# Side-chain substitutions at a nanobody interface with an ArnR1-like protein

The site on this ArnR1-like winged helix-turn-helix domain-containing protein, from an unclassified Methanothrix, posed a problem of mixed chemistry. Its largely helical surface set nonpolar side chains among polar and charged groups, which are costly to bury without hydrogen-bond partners.

Target sequence: MPSRRSRDQLVCIILTICLGEGATKTKIIYDAGLNFNTVKSYLGLLIRKGLIEVVQGDLIRYKTTPKGEKALRCLKELEAIYS

Starting nanobody (VHH): QVKLEESGGGSVQTGGSLRLTCAASGRGSSKLNVGWFRQAPGKEREFVSGIMSIVGMRGYADSVKGRFTISRDNAKNTVDLQMNSLKPEDTAIYYCAATSGTKNPFVEELYDYWGQGTQVTVSS

Backbone model:
Amino acid sequence: MPSRRSRDQLVCIILTICLGEGATKTKIIYDAGLNFNTVKSYLGLLIRKGLIEVVQGDLIRYKTTPKGEKALRCLKELEAIYS
Amino acid sequence: QVKLEESGGGSVQTGGSLRLTCAASGRGSSKLNVGWFRQAPGKEREFVSGIMSIVGMRGYADSVKGRFTISRDNAKNTVDLQMNSLKPEDTAIYYCAATSGTKNPFVEELYDYWGQGTQVTVSS
Repeated sequence: MPSRRSRDQLVCIILTICLGEGATKTKIIYDAGLNFNTVKSYLGLLIRKGLIEVVQGDLIRYKTTPKGEKALRCLKELEAIYS
Repeated sequence: QVKLEESGGGSVQTGGSLRLTCAASGRGSSKLNVGWFRQAPGKEREFVSGIMSIVGMRGYADSVKGRFTISRDNAKNTVDLQMNSLKPEDTAIYYCAATSGTKNPFVEELYDYWGQGTQVTVSS
């Protein structure tokens, strides 16, 4: 498994991509610059933890939940401390 | 429409310090992720450091960790790269680059806007 810091960075990136109206899986893969299996693994984890939800529509979208937004705020505060 | 301009390059001896500044202008430029890249003679361009606009998350190439610090000034709309303990291996043209605030700032291929570059030369 990737290191804890590297994993936290990927979580931060995916949650950021999925802010607002959310993103399709294809957009997440493209904007994260990650391979399909890595994105699939992280989306599964983030959905199970309640940080991302699946939104049905013309296309399936992945949207950062209020809990996911709280996680991003915590990460932002940690980045400010270490700067 | 977005313009990036690097400054602060120059010559310094080993162990010295330089501070590079990337000034961004244009609509939406304050919301972009910013990265620094460098290209040494005869080498491929490589990632140096990046900073996300939304969360402020920073990343560094292994070769510069502990020596370089990236920071953002939202009032000036600038991103700085403080380079300490410089080595001859740091000699390169340094480029500022920017991309959407939702794109991974550590992936060179995702960057849409590029500056002209500024030369950094570190002598023995």

All structures were computed models, and all binding outcomes were predicted from them rather than measured. Numbering is sequential along each chain and follows no antibody scheme.

The binder engaged the target through two loops, CDR2 and CDR3. Each mutant was made from and compared with the baseline, the best design at that point, and substitutions were carried forward only where stated.

## CDR2 and CDR3 contacts

Met52Leu+Leu110Ile changed a CDR2 methionine that lay against target Thr16 and a CDR3 leucine that grazed target Tyr30 through Gly33. With both introduced, predicted binding weakened sharply. No reliable complex emerged, and neither substitution could be blamed individually.

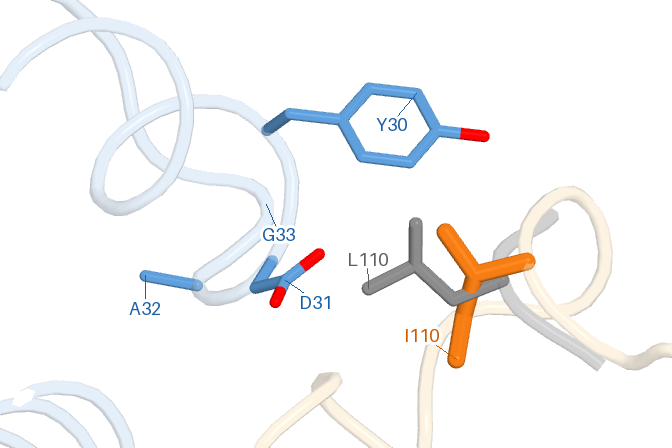
Leu110Ile is overlaid on the baseline pose, with the old side chain gray, the new one orange and target Tyr30 through Gly33 blue. Only one of the repeated predictions is pictured each time, with dashes for its possible hydrogen bonds; only those that persist from model to model count as bonds in the text.

Ile54Leu altered another CDR2 residue resting on target Thr16. When the binder carried it, computed affinity held about steady, and the baseline was retained. Leucine met the same threonine, suggesting that either isomer could supply this contact.

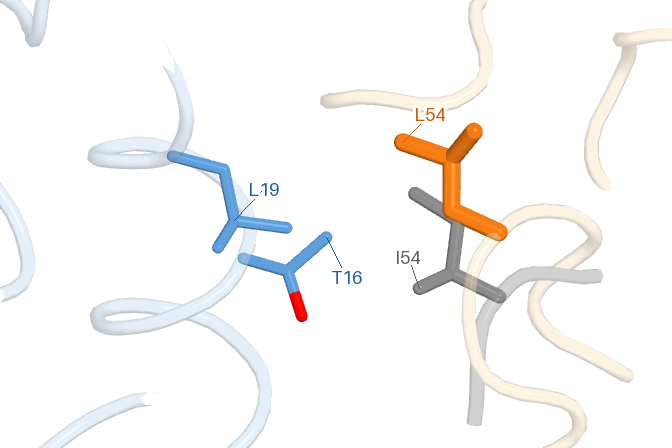
Ile54Leu is shown with target Thr16 and Leu19.

Met57His replaced a CDR2 side chain nestled against target Gln9, Cys12 and Ile13. The target was predicted to find this mutant a far looser partner. Its placement was uncertain; a rigid, polar ring probably could not fit this partly nonpolar patch as flexible methionine did.

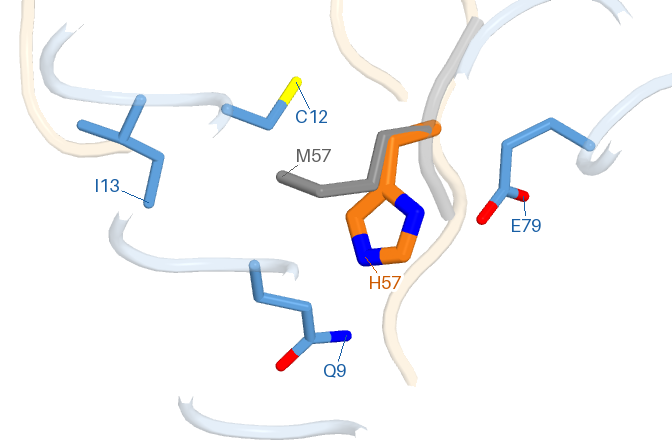
Met57His is overlaid on the baseline pose beside target Gln9, Cys12, Ile13 and Glu79.

Asn104Gln+Val107Ala changed CDR3. Asn104 had touched target Ile13 and Ala32, shared a backbone-to-backbone hydrogen bond with target Asp31 and hydrogen-bonded to the Ala32 backbone, while Val107 skimmed target Ala32 and Gly33. The effect was a large reduction in predicted binding. No dependable pose was found. The longer glutamine may have misplaced its amide, although its effect was not isolated.

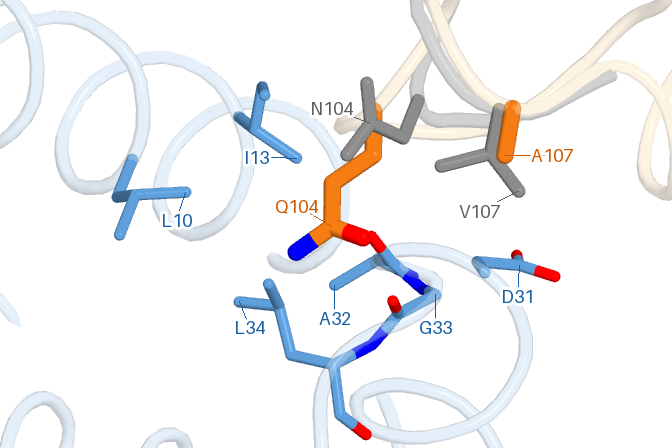
Asn104Gln+Val107Ala is overlaid on the baseline pose near target Ile13, Asp31, Ala32 and Gly33.

Gly59Asp added a side chain where CDR2 only brushed target Gln9. This mutant was predicted to bind far worse. It had no well-defined pose, perhaps because the position lacked room for a side chain or needed glycine's backbone freedom.

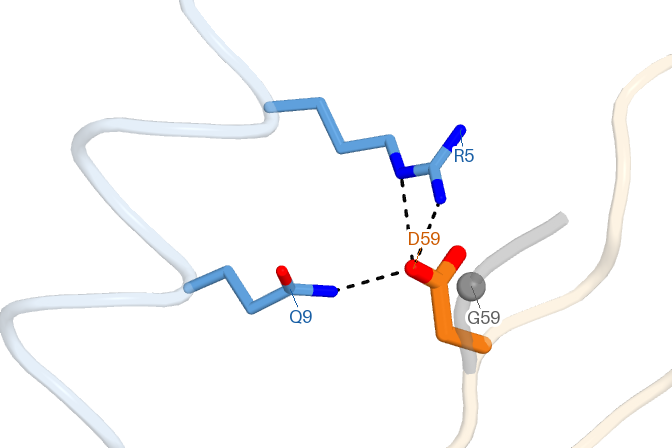
Gly59Asp is shown with target Arg5 and Gln9.

Asn104Leu replaced the residue hydrogen-bonded to target Asp31 and Ala32 with a similarly sized nonpolar one. It was dropped, as computed binding was far weaker. The binder could not be placed reliably, plausibly because leucine's side chain cannot form hydrogen bonds.

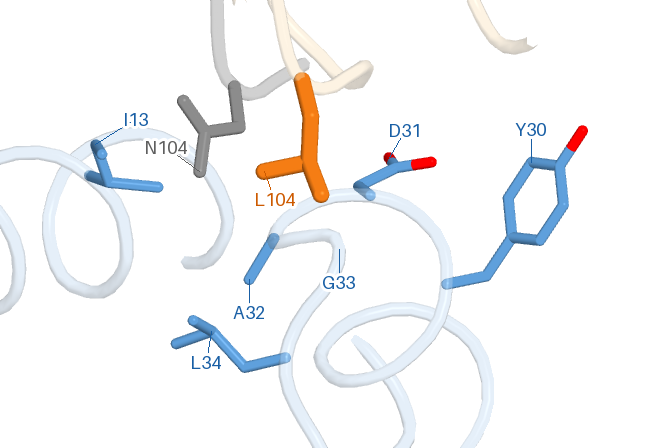
Asn104Leu is overlaid on the baseline pose near target Ile13, Asp31 and Ala32.

## The base of CDR3

Asp112Ser removed a charge from a binder position with no persistent target contact. Once it was introduced, predicted binding improved, and this mutant became the baseline. Ser112 made no lasting contact either, so the contacts did not explain the gain.

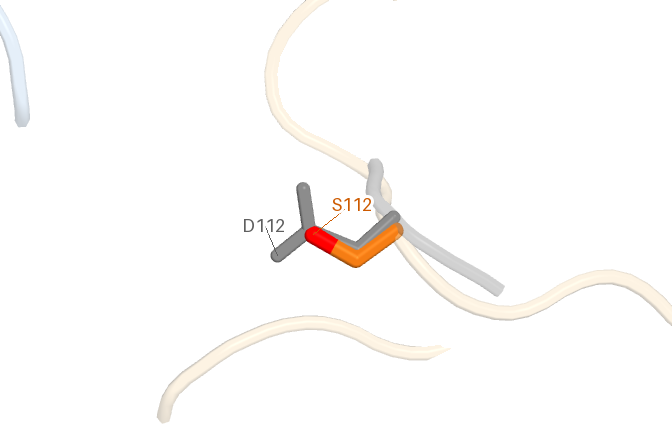
Asp112Ser is shown with no target residue close enough to draw.

## The helical face around target Cys12 and Ile13

Met52Phe+Asn104Gln changed the methionine now lying against target Cys12, Ile13 and Thr16, together with the asparagine bonded to target Asp31 and Ala32. When the binder carried both, expected affinity fell steeply. No credible complex resulted. Either larger side chain might have fitted poorly, though both mutants containing Asn104Gln had now fared badly.

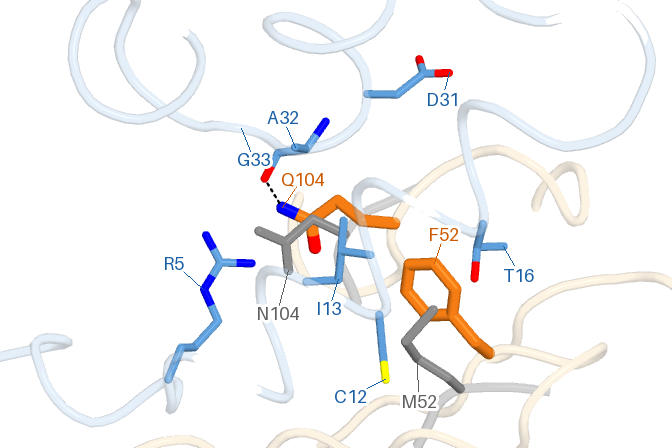
Met52Phe+Asn104Gln is shown with target Cys12, Ile13, Thr16, Asp31 and Ala32.

Val55Asn placed an amide where the binder's valine sat among target Cys12, Leu72, Leu75 and Lys76. The modelled result was a much looser partner for the target. Asn55 retained only the Lys76 contact, and binder Arg58 lost its backbone hydrogen bond to target Glu79. A polar group probably suited this mostly hydrophobic patch poorly.

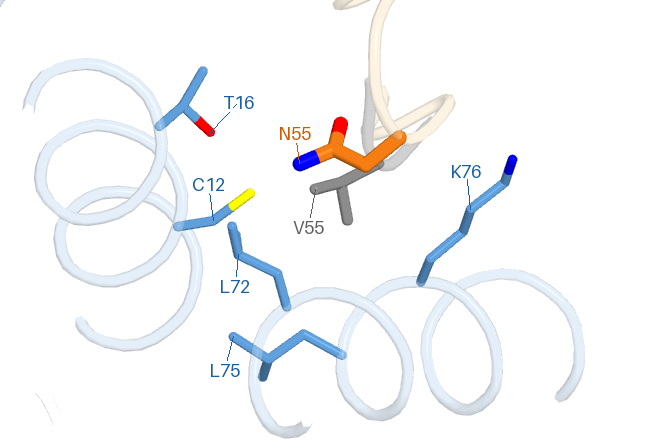
Val55Asn is shown with target Cys12, Leu72, Leu75 and Lys76.

Asn104Leu was repeated on the Ser112 baseline, where the asparagine still bonded to target Asp31 and Ala32. It again greatly reduced predicted binding. The pose was unresolved, consistent with a need for the side-chain amide.

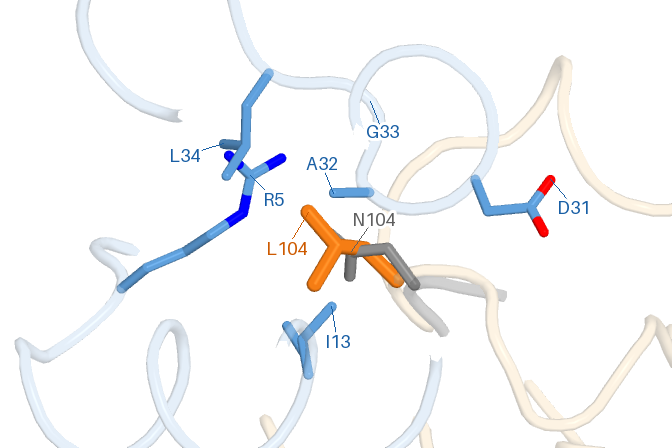
Asn104Leu is overlaid on the baseline pose near target Arg5, Ile13, Asp31 and Ala32.

Val55Ile enlarged the side chain facing target Cys12, Leu72, Leu75 and Lys76. This mutant was predicted to bind about equally well and was not adopted. Ile55 rested on target Leu72 and made a backbone hydrogen bond to Lys76, while binder Met57 lost target Ile13 and binder Arg58 lost its bond to target Glu79. Because both Val55 mutants lacked that bond, polarity seemed the likelier explanation for the asparagine result.

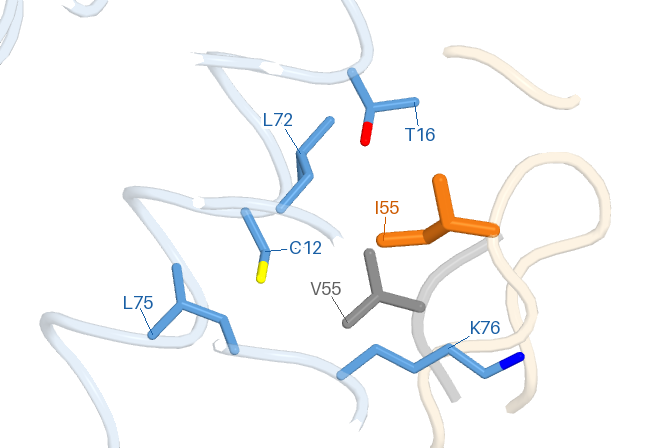
Val55Ile is shown with target Cys12, Leu72, Leu75 and Lys76.

## The helix end around target Asp31

Leu110Arg put a positive charge where the binder lightly touched target Tyr30 through Gly33. It was set aside because predicted binding was weaker. Arg110 contacted target Tyr30, Asp31 and Gly33 and hydrogen-bonded to the Tyr30 backbone, but binder Met57 lost target Ile13. The added contacts may not have repaid the cost of partly burying a charge.

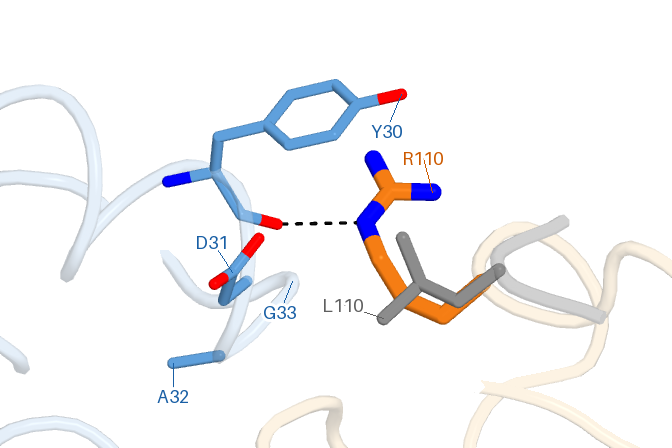
Leu110Arg is shown with target Tyr30 through Gly33.

Lys103Asn+Val107Ile changed a lysine lying against target Asp31 and a valine marginally touching target Arg5, Ala32 and Gly33. With the pair introduced, computed binding weakened greatly. No trustworthy pose remained, and this mutant alone could not separate the two effects.

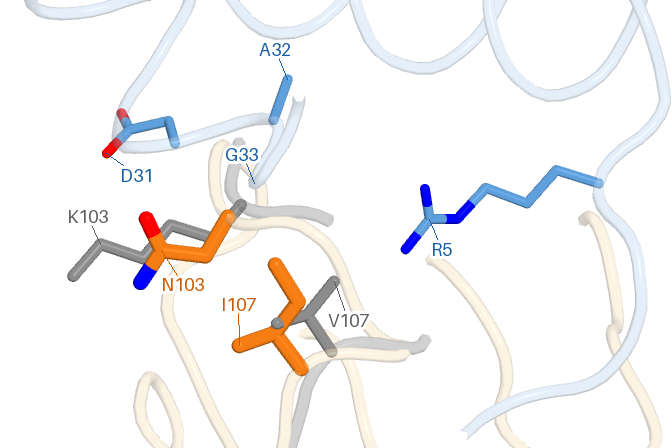
Lys103Asn+Val107Ile is overlaid on the baseline pose near target Arg5 and Asp31 through Gly33.

Lys103Asn was then made singly, again at the contact with target Asp31. When the binder carried it, predicted affinity fell sharply, so this substitution sufficed for a large loss. The complex was again ill-defined; lysine's reach and positive charge probably suited the aspartate better than a short, neutral amide did.

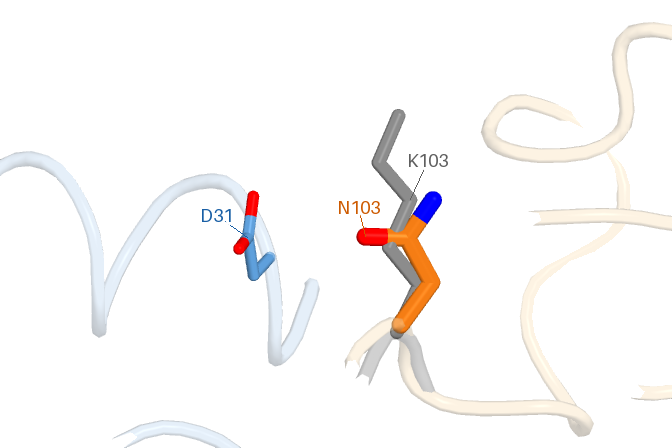
Lys103Asn is shown with target Asp31.

## Positions facing target Gln9 through Leu19

Ile54Leu was retested on the Ser112 baseline, where the isoleucine met target Thr16 and Leu19. The target was predicted to find it a tighter partner, and it joined the baseline. Leu54 only grazed target Thr16, Leu19 and Lys76, leaving the gain unexplained by contacts. Its earlier neutral result suggested a dependence on sequence background.

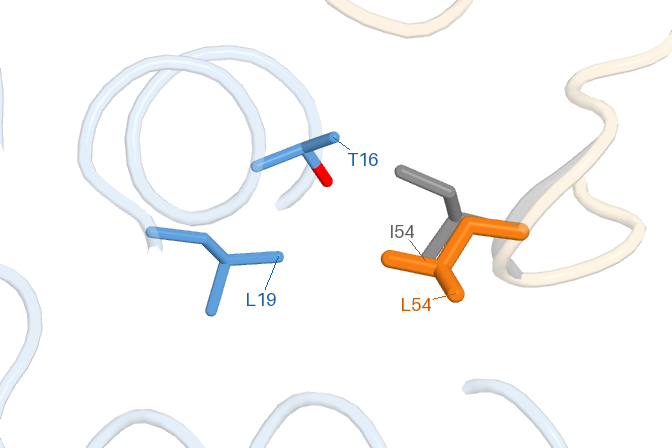
Ile54Leu is shown beside target Thr16 and Leu19.

Asn104Leu was applied to this new baseline, which retained the asparagine's bonds to target Asp31 and Ala32. The effect was once more a large cut in computed binding. No convincing pose appeared, again pointing to the missing amide.

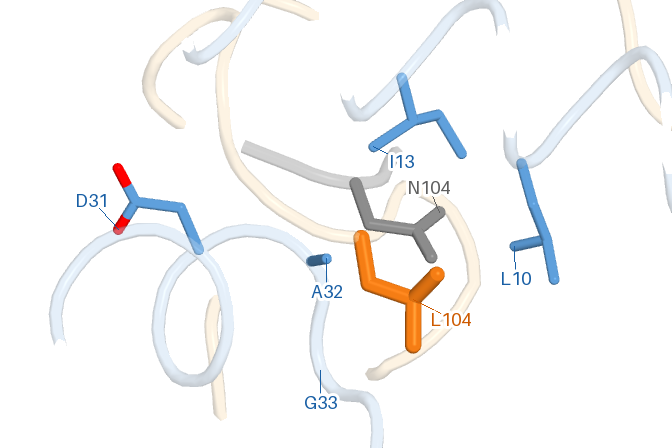
Asn104Leu is overlaid on the baseline pose near target Leu10, Ile13, Asp31 and Ala32.

Gly59Ser put a small, neutral side chain at the glancing contact with target Gln9. This mutant was expected to bind far worse. Ser59 still only brushed Gln9, but binder Met52 and Val55 lost target Cys12, and Val55 also lost target Leu75. Meanwhile, binder Leu54 gained target Thr16, binder Met57 gained target Leu75, and Val55 formed a backbone hydrogen bond to target Lys76. Together with Gly59Asp, this suggested that glycine helped maintain the fit of CDR2.

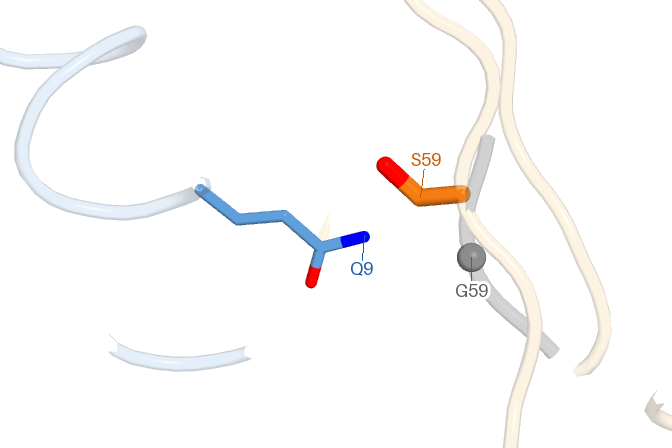
Gly59Ser is shown with target Gln9.

Val34Met+Gly101Phe changed a CDR1 residue without sustained target contact and a CDR3 glycine that scarcely reached target Thr16. The pair was kept, as predicted binding improved. Phe101 settled against Thr16, while Met34 made no regular contact. Binder Met52 lost target Thr16, and binder Met57 exchanged target Ile13 for Asp8. The ring may have covered the threonine's methyl group, but neither substitution was tested alone.

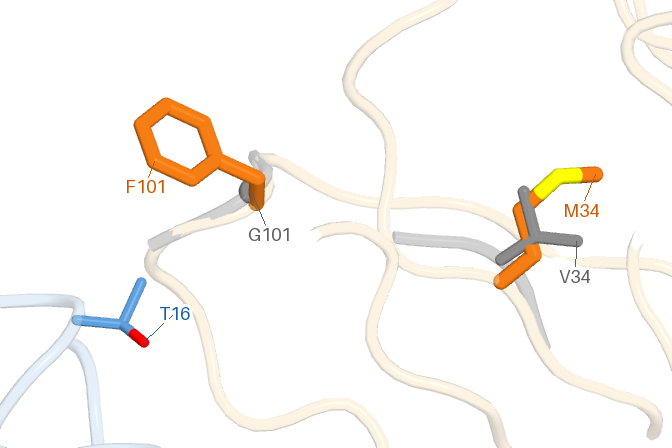
Val34Met+Gly101Phe is shown with target Thr16.

## The interface as a whole

The best design carried Val34Met+Ile54Leu+Gly101Phe+Asp112Ser. It was predicted to bind far better than the starting nanobody, and its interface was modelled with moderate confidence.

Final sequence: QVKLEESGGGSVQTGGSLRLTCAASGRGSSKLNMGWFRQAPGKEREFVSGIMSLVGMRGYADSVKGRFTISRDNAKNTVDLQMNSLKPEDTAIYYCAATSFTKNPFVEELYSYWGQGTQVTVSS

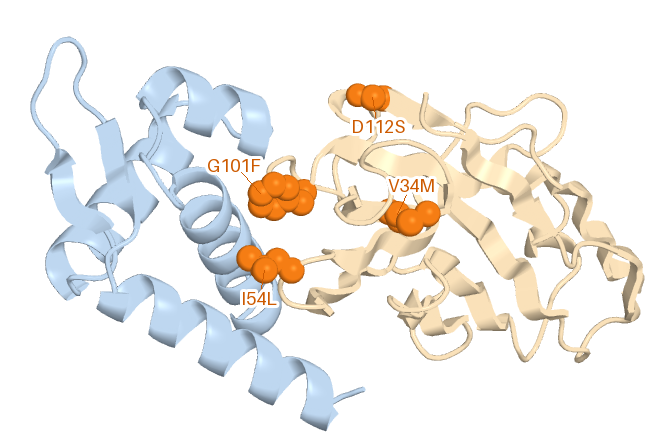
The final complex is shown with the target pale blue, the binder pale orange and the substituted side chains as orange spheres.

In CDR2, the predictions favored nonpolar side chains around target Cys12: Met52, flexible Met57, and valine or isoleucine at position 55. They also favored Leu54 and an unsubstituted Gly59. Binder Arg58 supplied backbone hydrogen bonds to target Gln9 and Glu79.

In CDR3, they favored the short amide of Asn104 beside the target backbone and long, positive Lys103 beside target Asp31, along with Ser112 and, in combination with CDR1 Met34, aromatic Phe101. Binder Thr102 met target Ile17 and Asp31, and binder Phe106 covered target Gln9 and Ile13, although neither was varied.

The predictions disfavored the polar replacements tried at binder positions 55 and 57, side chains at 59, asparagine at 103, leucine at 104 and arginine at 110. Added contacts alone were an unreliable guide to predicted affinity.